Researcher: The target is a DUF1934 domain-containing protein from Lactococcus termiticola: MLDSKEEELIHNEFDGTFKKLSQGSALNYVNEEGEKVLLKFDESGLSMSRYTAEGALVMRFNRDLETQMKFPGLGPLELLTDQYHLDEARGLLSVHYRLAQKGQAFSSYQLNIHWGEQNV

The starting binder is a nanobody: QVQLQESGGGLVQAGGSLRLSCAASGTISSIDIMGWYRQAPGKEREFVATILSNGNTNYADSVKGRFTISRDNAKNTVYLQMNSLKPEDTAVYYCAVINFRDTRGTLPDAYWGQGTQVTVSS

Modelled complex:
């Protein structure tokens, strides 16, 4: 995980594993809280799953379709993917998205993910 | 990081009112969602109300029409005005900040206050 918010640059590095799948790719790592995080992605979208003691929290992004997420106590939030750029050969995935509620955007973000073979 | 300080809890008779406050401080100033959750003894923590950075609000059905959430962006402070209180509103009330950025390798990320006790006597 490199950037999680368009207005601020946040840089995080984790040791993880990369695996090609029959459709797309997967990245696994353990976050600072000790929780497993799974990224699944292909040319059309990204699914991010965080496995907590209380269950899985999932965000989905799709280049062509609006997706939704739920957070406890919130109604559905719309995830609007404005840009989705995958360069798997270079290990780069860039997602620009907005969060909206009932069609009204309230935040925007840029998420940049870089991965490579273990040596650093 | 974000630190949350709640105030305003206490003991009140049914039908009364209380106003909770929660100030957020720290190095992160971009706060998209602020809210209140509560936990009664022997129950799971439940949603009460949220307010988004654009001013939109959401309420649990059990508090609609009685509770009002507001925020002061200049002070990074969220308020919960609780009117027409009932004994079933008795709980520890927690302030929350919810961000969708990955500051600690978690998405979404939530910060919680220590809680303030609200007790409604009949």
């Amino acid at each position: 995980m490199l950037d999680s918010k368009e207005e601020e640059l946040i840089h995080n590095e984790f040791d993880g594993t990369f695996k090609k799948l029959s459709q797309g790719s997967a990245l696994n790592y353990v976050n600072e809280e000790g929780e497993k995080v799974l990224l699944k992605f292909d040319e059309s979208g990204l699914s991010m799953s965080r496995y907590t003691a209380e269950g899985a929290l999932v965000m989905r992004f799709n280049r062509d379709l609006e997706t939704q997420m739920k957070f406890p106590g919130l109604g559905p939030l719309e995830l609007l993917t404005d840009q989705y750029h995958l360069d798997e050969a270079r290990g780069l995935l860039s997602v620009h998205y907005r969060l909206a509620q009932k069609g009204q955007a309230f935040s925007s973000y840029q998420l940049n993910i870089h991965w490579g073979e273990q040596n650093v | 990081q974000v630190q949350l300080q709640e105030s305003g809890g206490g003991l009140v008779q049914a039908g009364g009112s209380l106003r909770l406050s929660c100030a957020a401080s720290g190095t992160i100033s971009s706060i998209d969602i602020m809210g209140w959750y509560r936990q009664a003894p022997g129950k799971e923590r439940e949603f009460v109300a949220t307010i988004l950075s654009n001013g939109n609000t959401n309420y649990a059905d059990s508090v609609k029409g009685r509770f009002t959430i507001s925020r002061d962006n200049a002070k990074n402070t969220v308020y919960l005005q609780m009117n027409s209180l009932k004994p079933e509103d008795t709980a520890v009330y927690y302030c929350a900040v919810i961000n969708f950025r990955d500051t600690r390798g978690t998405l979404p990320d939530a910060y919680w206050g220590q809680g303030t006790q609200v007790t409604v006597s009949s």

Numbering along each chain sequentially, where do they meet?

Modeller: Binder CDR3 lies across target strands bearing M48, M59 and M69, while CDR2 meets target L74, Q101 and F106. All structures and binding outcomes here are predictions, with no measurements behind them. Each mutant is compared with the reference, the best design so far.

Researcher: In CDR3, F100 rests on target M59, M69, L77, L99 and Y109, and D102's backbone hydrogen-bonds to target S4 and N12. Does F100Y/D102E leave the target bound more firmly?

Modeller: No, less firmly, as predicted. The mutant has no reliable pose. A hydroxyl may suit that greasy patch poorly, but either change could be responsible.

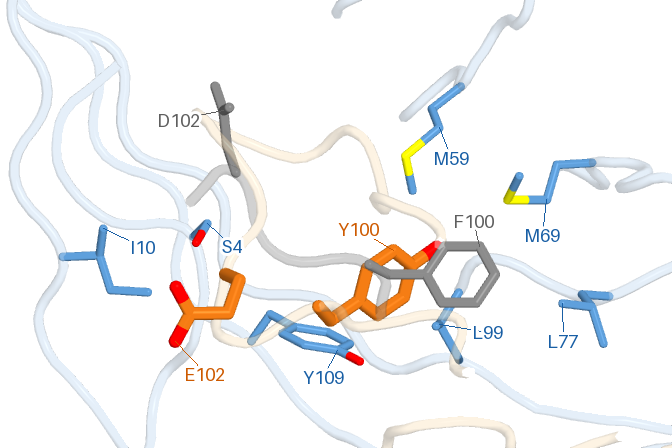
F100Y/D102E laid onto the earlier pose near target M59, M69 and L99, with old side chains gray, new ones orange and target residues blue. Only one of the repeated predictions is pictured each time, with dashes for its possible hydrogen bonds; the description keeps to bonds found in a majority of the models.

Researcher: N58 in CDR2 hydrogen-bonds to target Q101. True or false: N58Q/D102W costs some binding.

Modeller: False; predicted binding improves, making this the reference. Q58 keeps that bond. W102 packs against target M1, D3, Y29, M48 and L111, and hydrogen-bonds to D3 and N12. Burying a large ring plausibly helps, though the changes aren't separated.

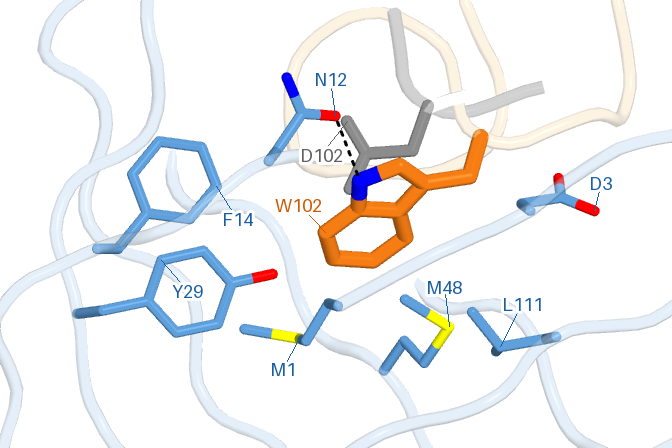
D102W with target N12, Y29, M48 and L111.

Researcher: T103 in CDR3 grazes target I10 and N12. Does T103L strengthen binding?

Modeller: No, predicted binding weakens. Leucine finds no lasting contact and the pose shifts, so its greasy bulk seems to go unused.

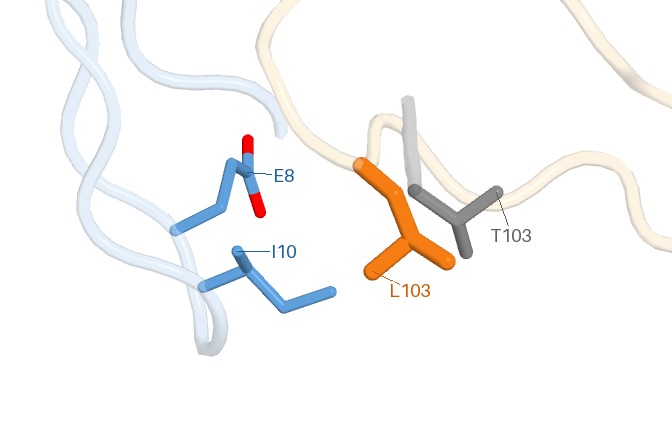
T103L with target E8 and I10.

Researcher: Further along, G105's backbone bonds to target Y29, and L107 packs against target M48 and M59. Is G105D/L107P predicted to bind more strongly?

Modeller: No, more weakly. D105 sits near target E32, a like charge, and P107 trades the methionines for target R50. Binder R104 also loses its salt bridge to target E33. Repulsion and lost packing could both matter.

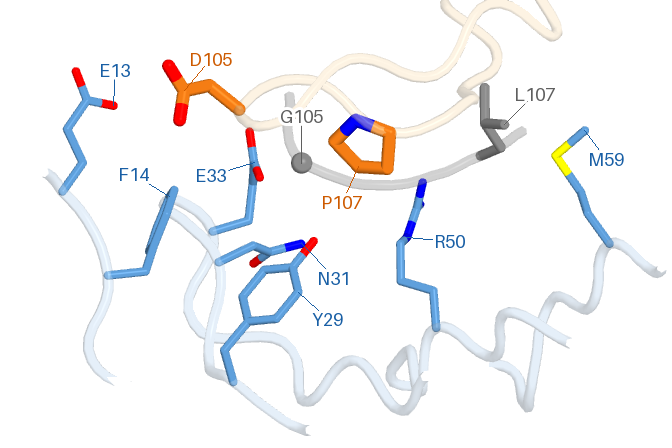
G105D/L107P with target Y29, E33, R50 and M59.

Researcher: R101 in CDR3 leans on target Y109. What happens with R101Y?

Modeller: Predicted binding goes down, although tyrosine touches both target I10 and Y109. Arginine's charge may matter beside the target's acidic N-terminal stretch.

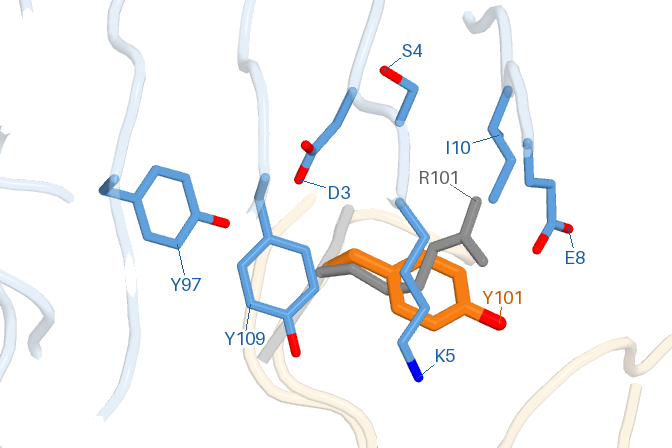
R101Y with target E8, I10 and Y109.

Researcher: Given W102's broad contacts and G105's bond to target Y29, is the effect of W102L/G105V positive, negative or null?

Modeller: Strongly negative, in the prediction. L102 reaches target M48, M59, F61, Y97 and L111 but loses tryptophan's hydrogen bonds, and V105 makes no stable contact. The loop may need the ring, glycine's flexibility, or both.

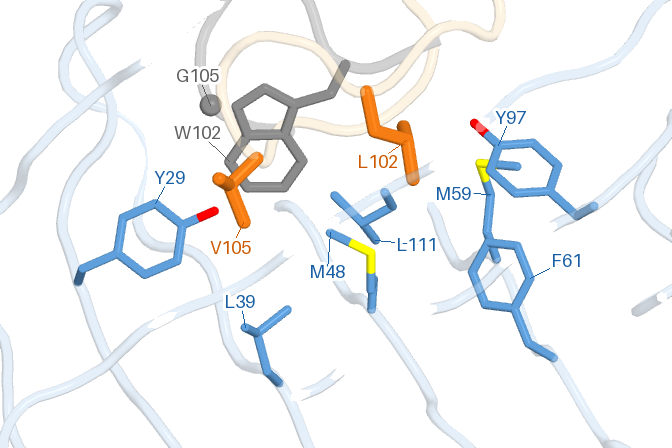
W102L/G105V with target Y29, M48, F61 and L111.

Researcher: S30 in CDR1 brushes target K5 and Y109, and S53 in CDR2 bonds to target F106's backbone. I'm curious whether S30R/S53D holds more firmly.

Modeller: No, it is predicted to hold far less firmly. R30 only skims target E7 and S107, while D53 bonds to S107 instead of F106. Aspartate may fit this strand poorly, but R30 could share the blame.

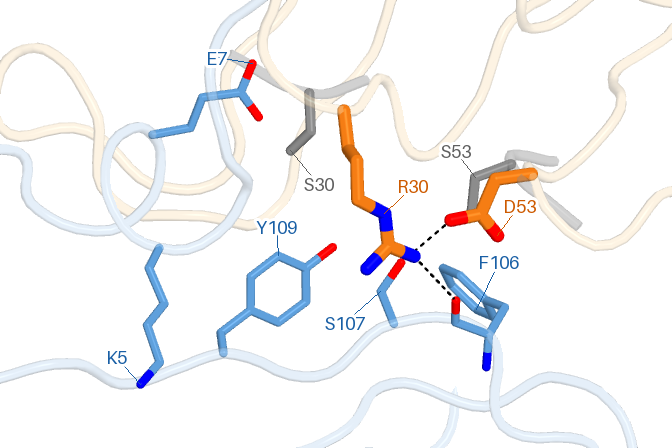
S30R/S53D with target E7, F106 and S107.

Researcher: True or false: S53K, replacing that same serine, costs binding.

Modeller: False; predicted binding is retained, and the reference stays. Lysine only brushes target F106, S107 and Y109, while binder D32 gains a bond to S107. Serine's backbone bond therefore looks dispensable.

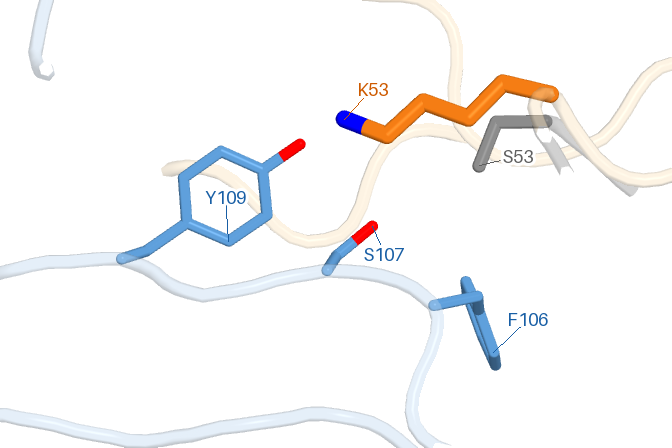
S53K with target F106, S107 and Y109.

Researcher: R101 touches target Y109, and R104, also in CDR3, pairs with target E33. Does R101L/R104K strengthen binding?

Modeller: No, predicted binding gets weaker. K104 keeps the salt bridge, and L101 adds packing on target D3, S4, K5 and I10. As with tyrosine, extra contact may not replace the charge at 101, though K104 could contribute.

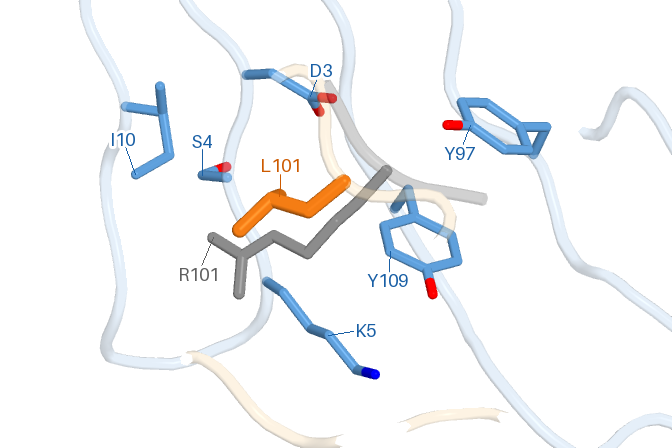
R101L with target K5, I10 and Y109.

Researcher: T50 in CDR2 packs against target L74, and S53 bonds to target F106. Is T50N/S53D predicted to bind more strongly?

Modeller: No, much more weakly, with no trustworthy pose. Both S53D mutants fare badly, which casts suspicion on aspartate, although neither isolates it.

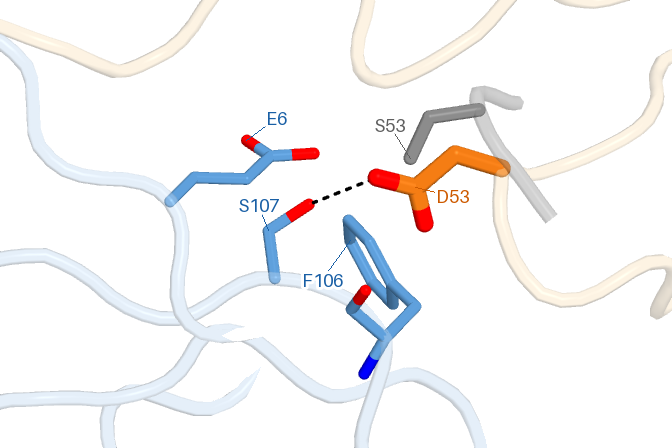
S53D with target E6, F106 and S107.

Researcher: What happens if T50A alone alters that contact with target L74?

Modeller: Predicted binding goes up, and this becomes the reference. Alanine hardly touches target L74, but binder F47 and Q58 now pack against it, and Q58 bonds to target G73's backbone. A smaller side chain apparently lets its neighbours close in.

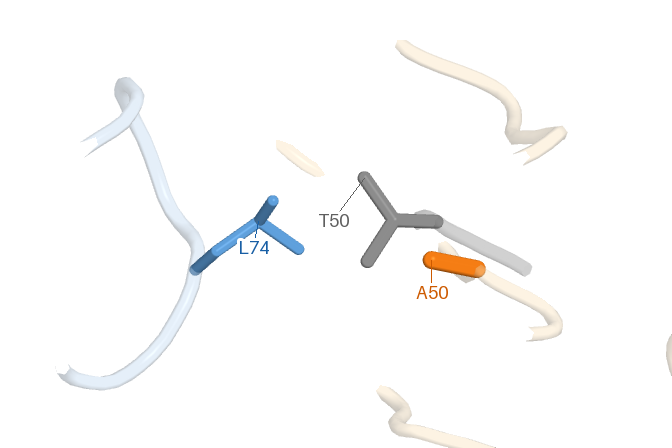
T50A with target L74.

Researcher: D32 in CDR1 touches target F106 and hydrogen-bonds to Y109, while P108 in CDR3 rests on target F71. Is D32Y/P108F positive, negative or null?

Modeller: Negative, as modelled. Y32 packs on target F106, S107 and Y109, and F108 on L57 and F71, bonding to R50 through its backbone. Binder positions 30 and 32 both lose hydrogen bonds to target Y109, which may outweigh the added packing.

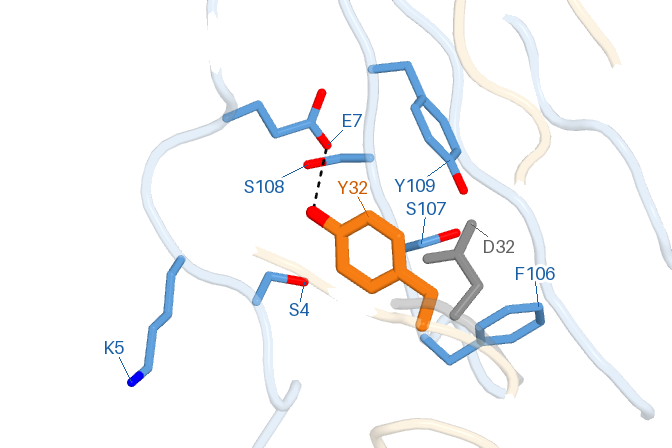
D32Y with target F106, S107 and Y109.

Researcher: N99 in CDR3 grazes target Y109, and P108 contacts target F71. Would N99T/P108S hold more firmly?

Modeller: Yes, the prediction is firmer, so this is the new reference. T99 remains peripheral, S108's backbone bonds to target R50, and binder R101 gains a bond to target E8's backbone. The loop may settle better, but neither change can take sole credit.

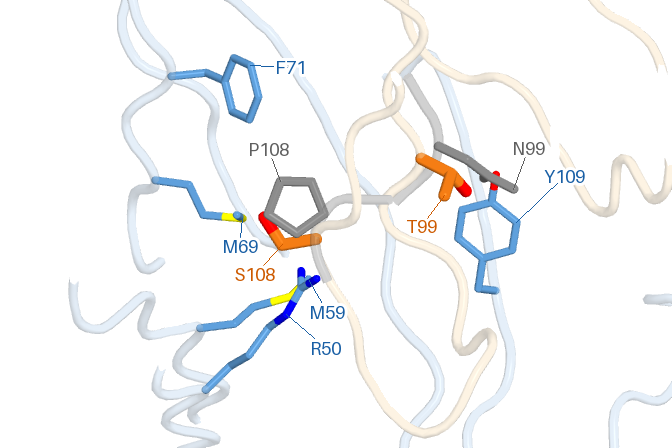
N99T/P108S with target R50, F71 and Y109.

Researcher: S108 has that bond, and its neighbour D109 forms a salt bridge with target R50. True or false: S108P/D109Y costs binding.

Modeller: False; predicted binding holds level, leaving the reference unchanged. Proline keeps the backbone bond and touches target M69, while tyrosine bonds to target E33. These contacts may offset the lost salt bridge.

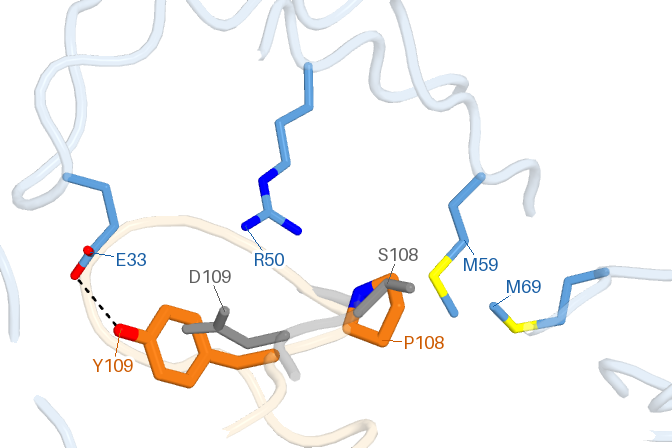
S108P/D109Y with target E33, R50 and M69.

Researcher: A50 skims target L74, and R101 now forms a salt bridge with target E8, besides touching I10 and Y109. Does A50Y/R101H strengthen binding?

Modeller: No, predicted binding weakens. H101 loses target E8. Y50 packs on target L74, but binder F47 loses that contact and framework Y37 loses target P72. Crowding and lost charge are both plausible causes.

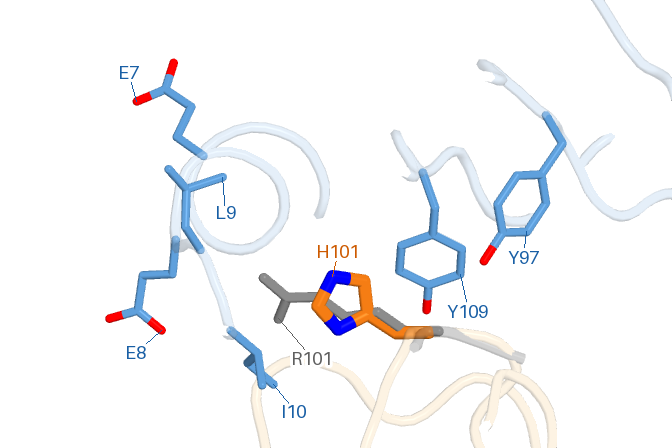
R101H with target E8, I10 and Y109.

Researcher: S29 in CDR1 lightly touches target E8 and I10. Is S29D predicted to bind more strongly?

Modeller: No, it appears comparable, and the reference stays. Aspartate only grazes target E8, probably too loosely for the charge to matter.

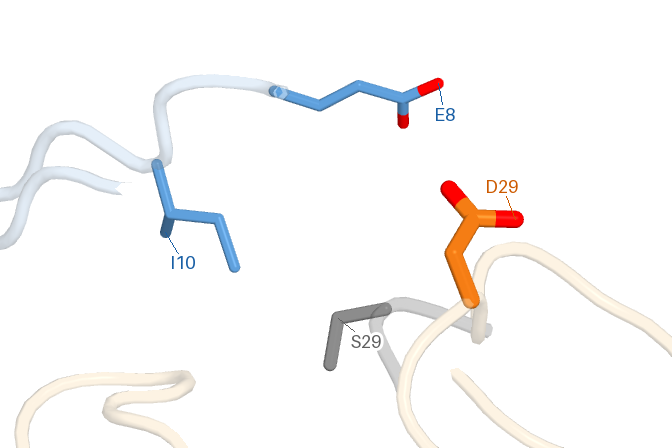
S29D with target E8 and I10.

Researcher: A50 lies beside target L74, and L107 packs against target M48, M59 and F61. What happens with A50L/L107I?

Modeller: Predicted binding goes down. I107 adds target Y97 and L111, and L50 contacts target G73 and L74. Yet binder F47 and Y37 again lose packing on L74 and P72, suggesting that bulk at 50 crowds the loop, though isoleucine isn't cleared.

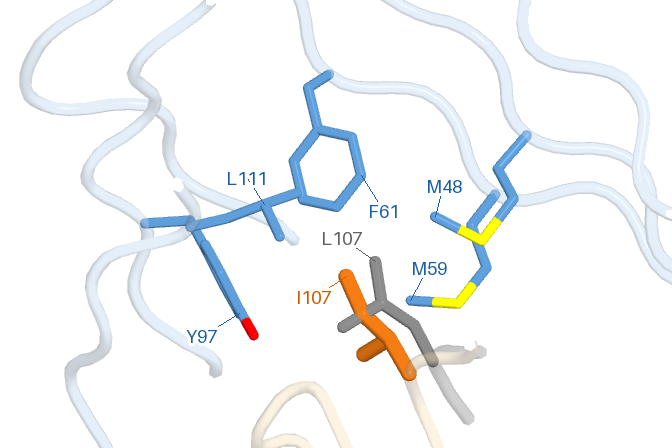
L107I with target M48, M59, F61, Y97 and L111.

Researcher: Which design comes out best?

Modeller: The one carrying T50A/N58Q/N99T/D102W/P108S, predicted to bind far better than the start, with moderate confidence in its interface: QVQLQESGGGLVQAGGSLRLSCAASGTISSIDIMGWYRQAPGKEREFVAAILSNGNTQYADSVKGRFTISRDNAKNTVYLQMNSLKPEDTAVYYCAVITFRWTRGTLSDAYWGQGTQVTVSS

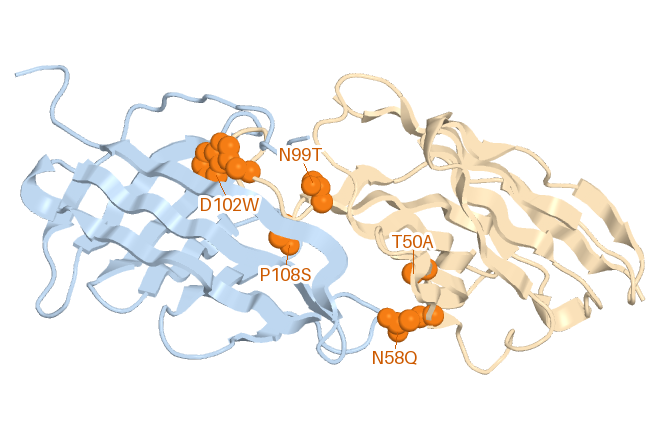
The final complex, target pale blue and binder pale orange, with changed side chains as orange spheres.

Researcher: So what does this target want from a binder?

Modeller: The predictions favor hydrophobic CDR3 side chains on the target's strands: F100 against M69, L77 and L99, W102 against M48 and L111, and L107 against M48, M59 and F61. Around them they favor positive charges, R101 and R104, facing target E8 and E33, and hydrogen bonds from binder S30 and D32 to target Y109. Binder position 50 does best small, letting F47 and Q58 reach target L74, and flexible glycine seems to suit 105.

They disfavor leucine at binder 103 and tyrosine at 101. With less certainty, since these came in pairs, they also disfavor other replacements for R101, bulk at 50, aspartate at 53 and side chains at 105. Extra contacts alone are no guarantee of better predicted binding.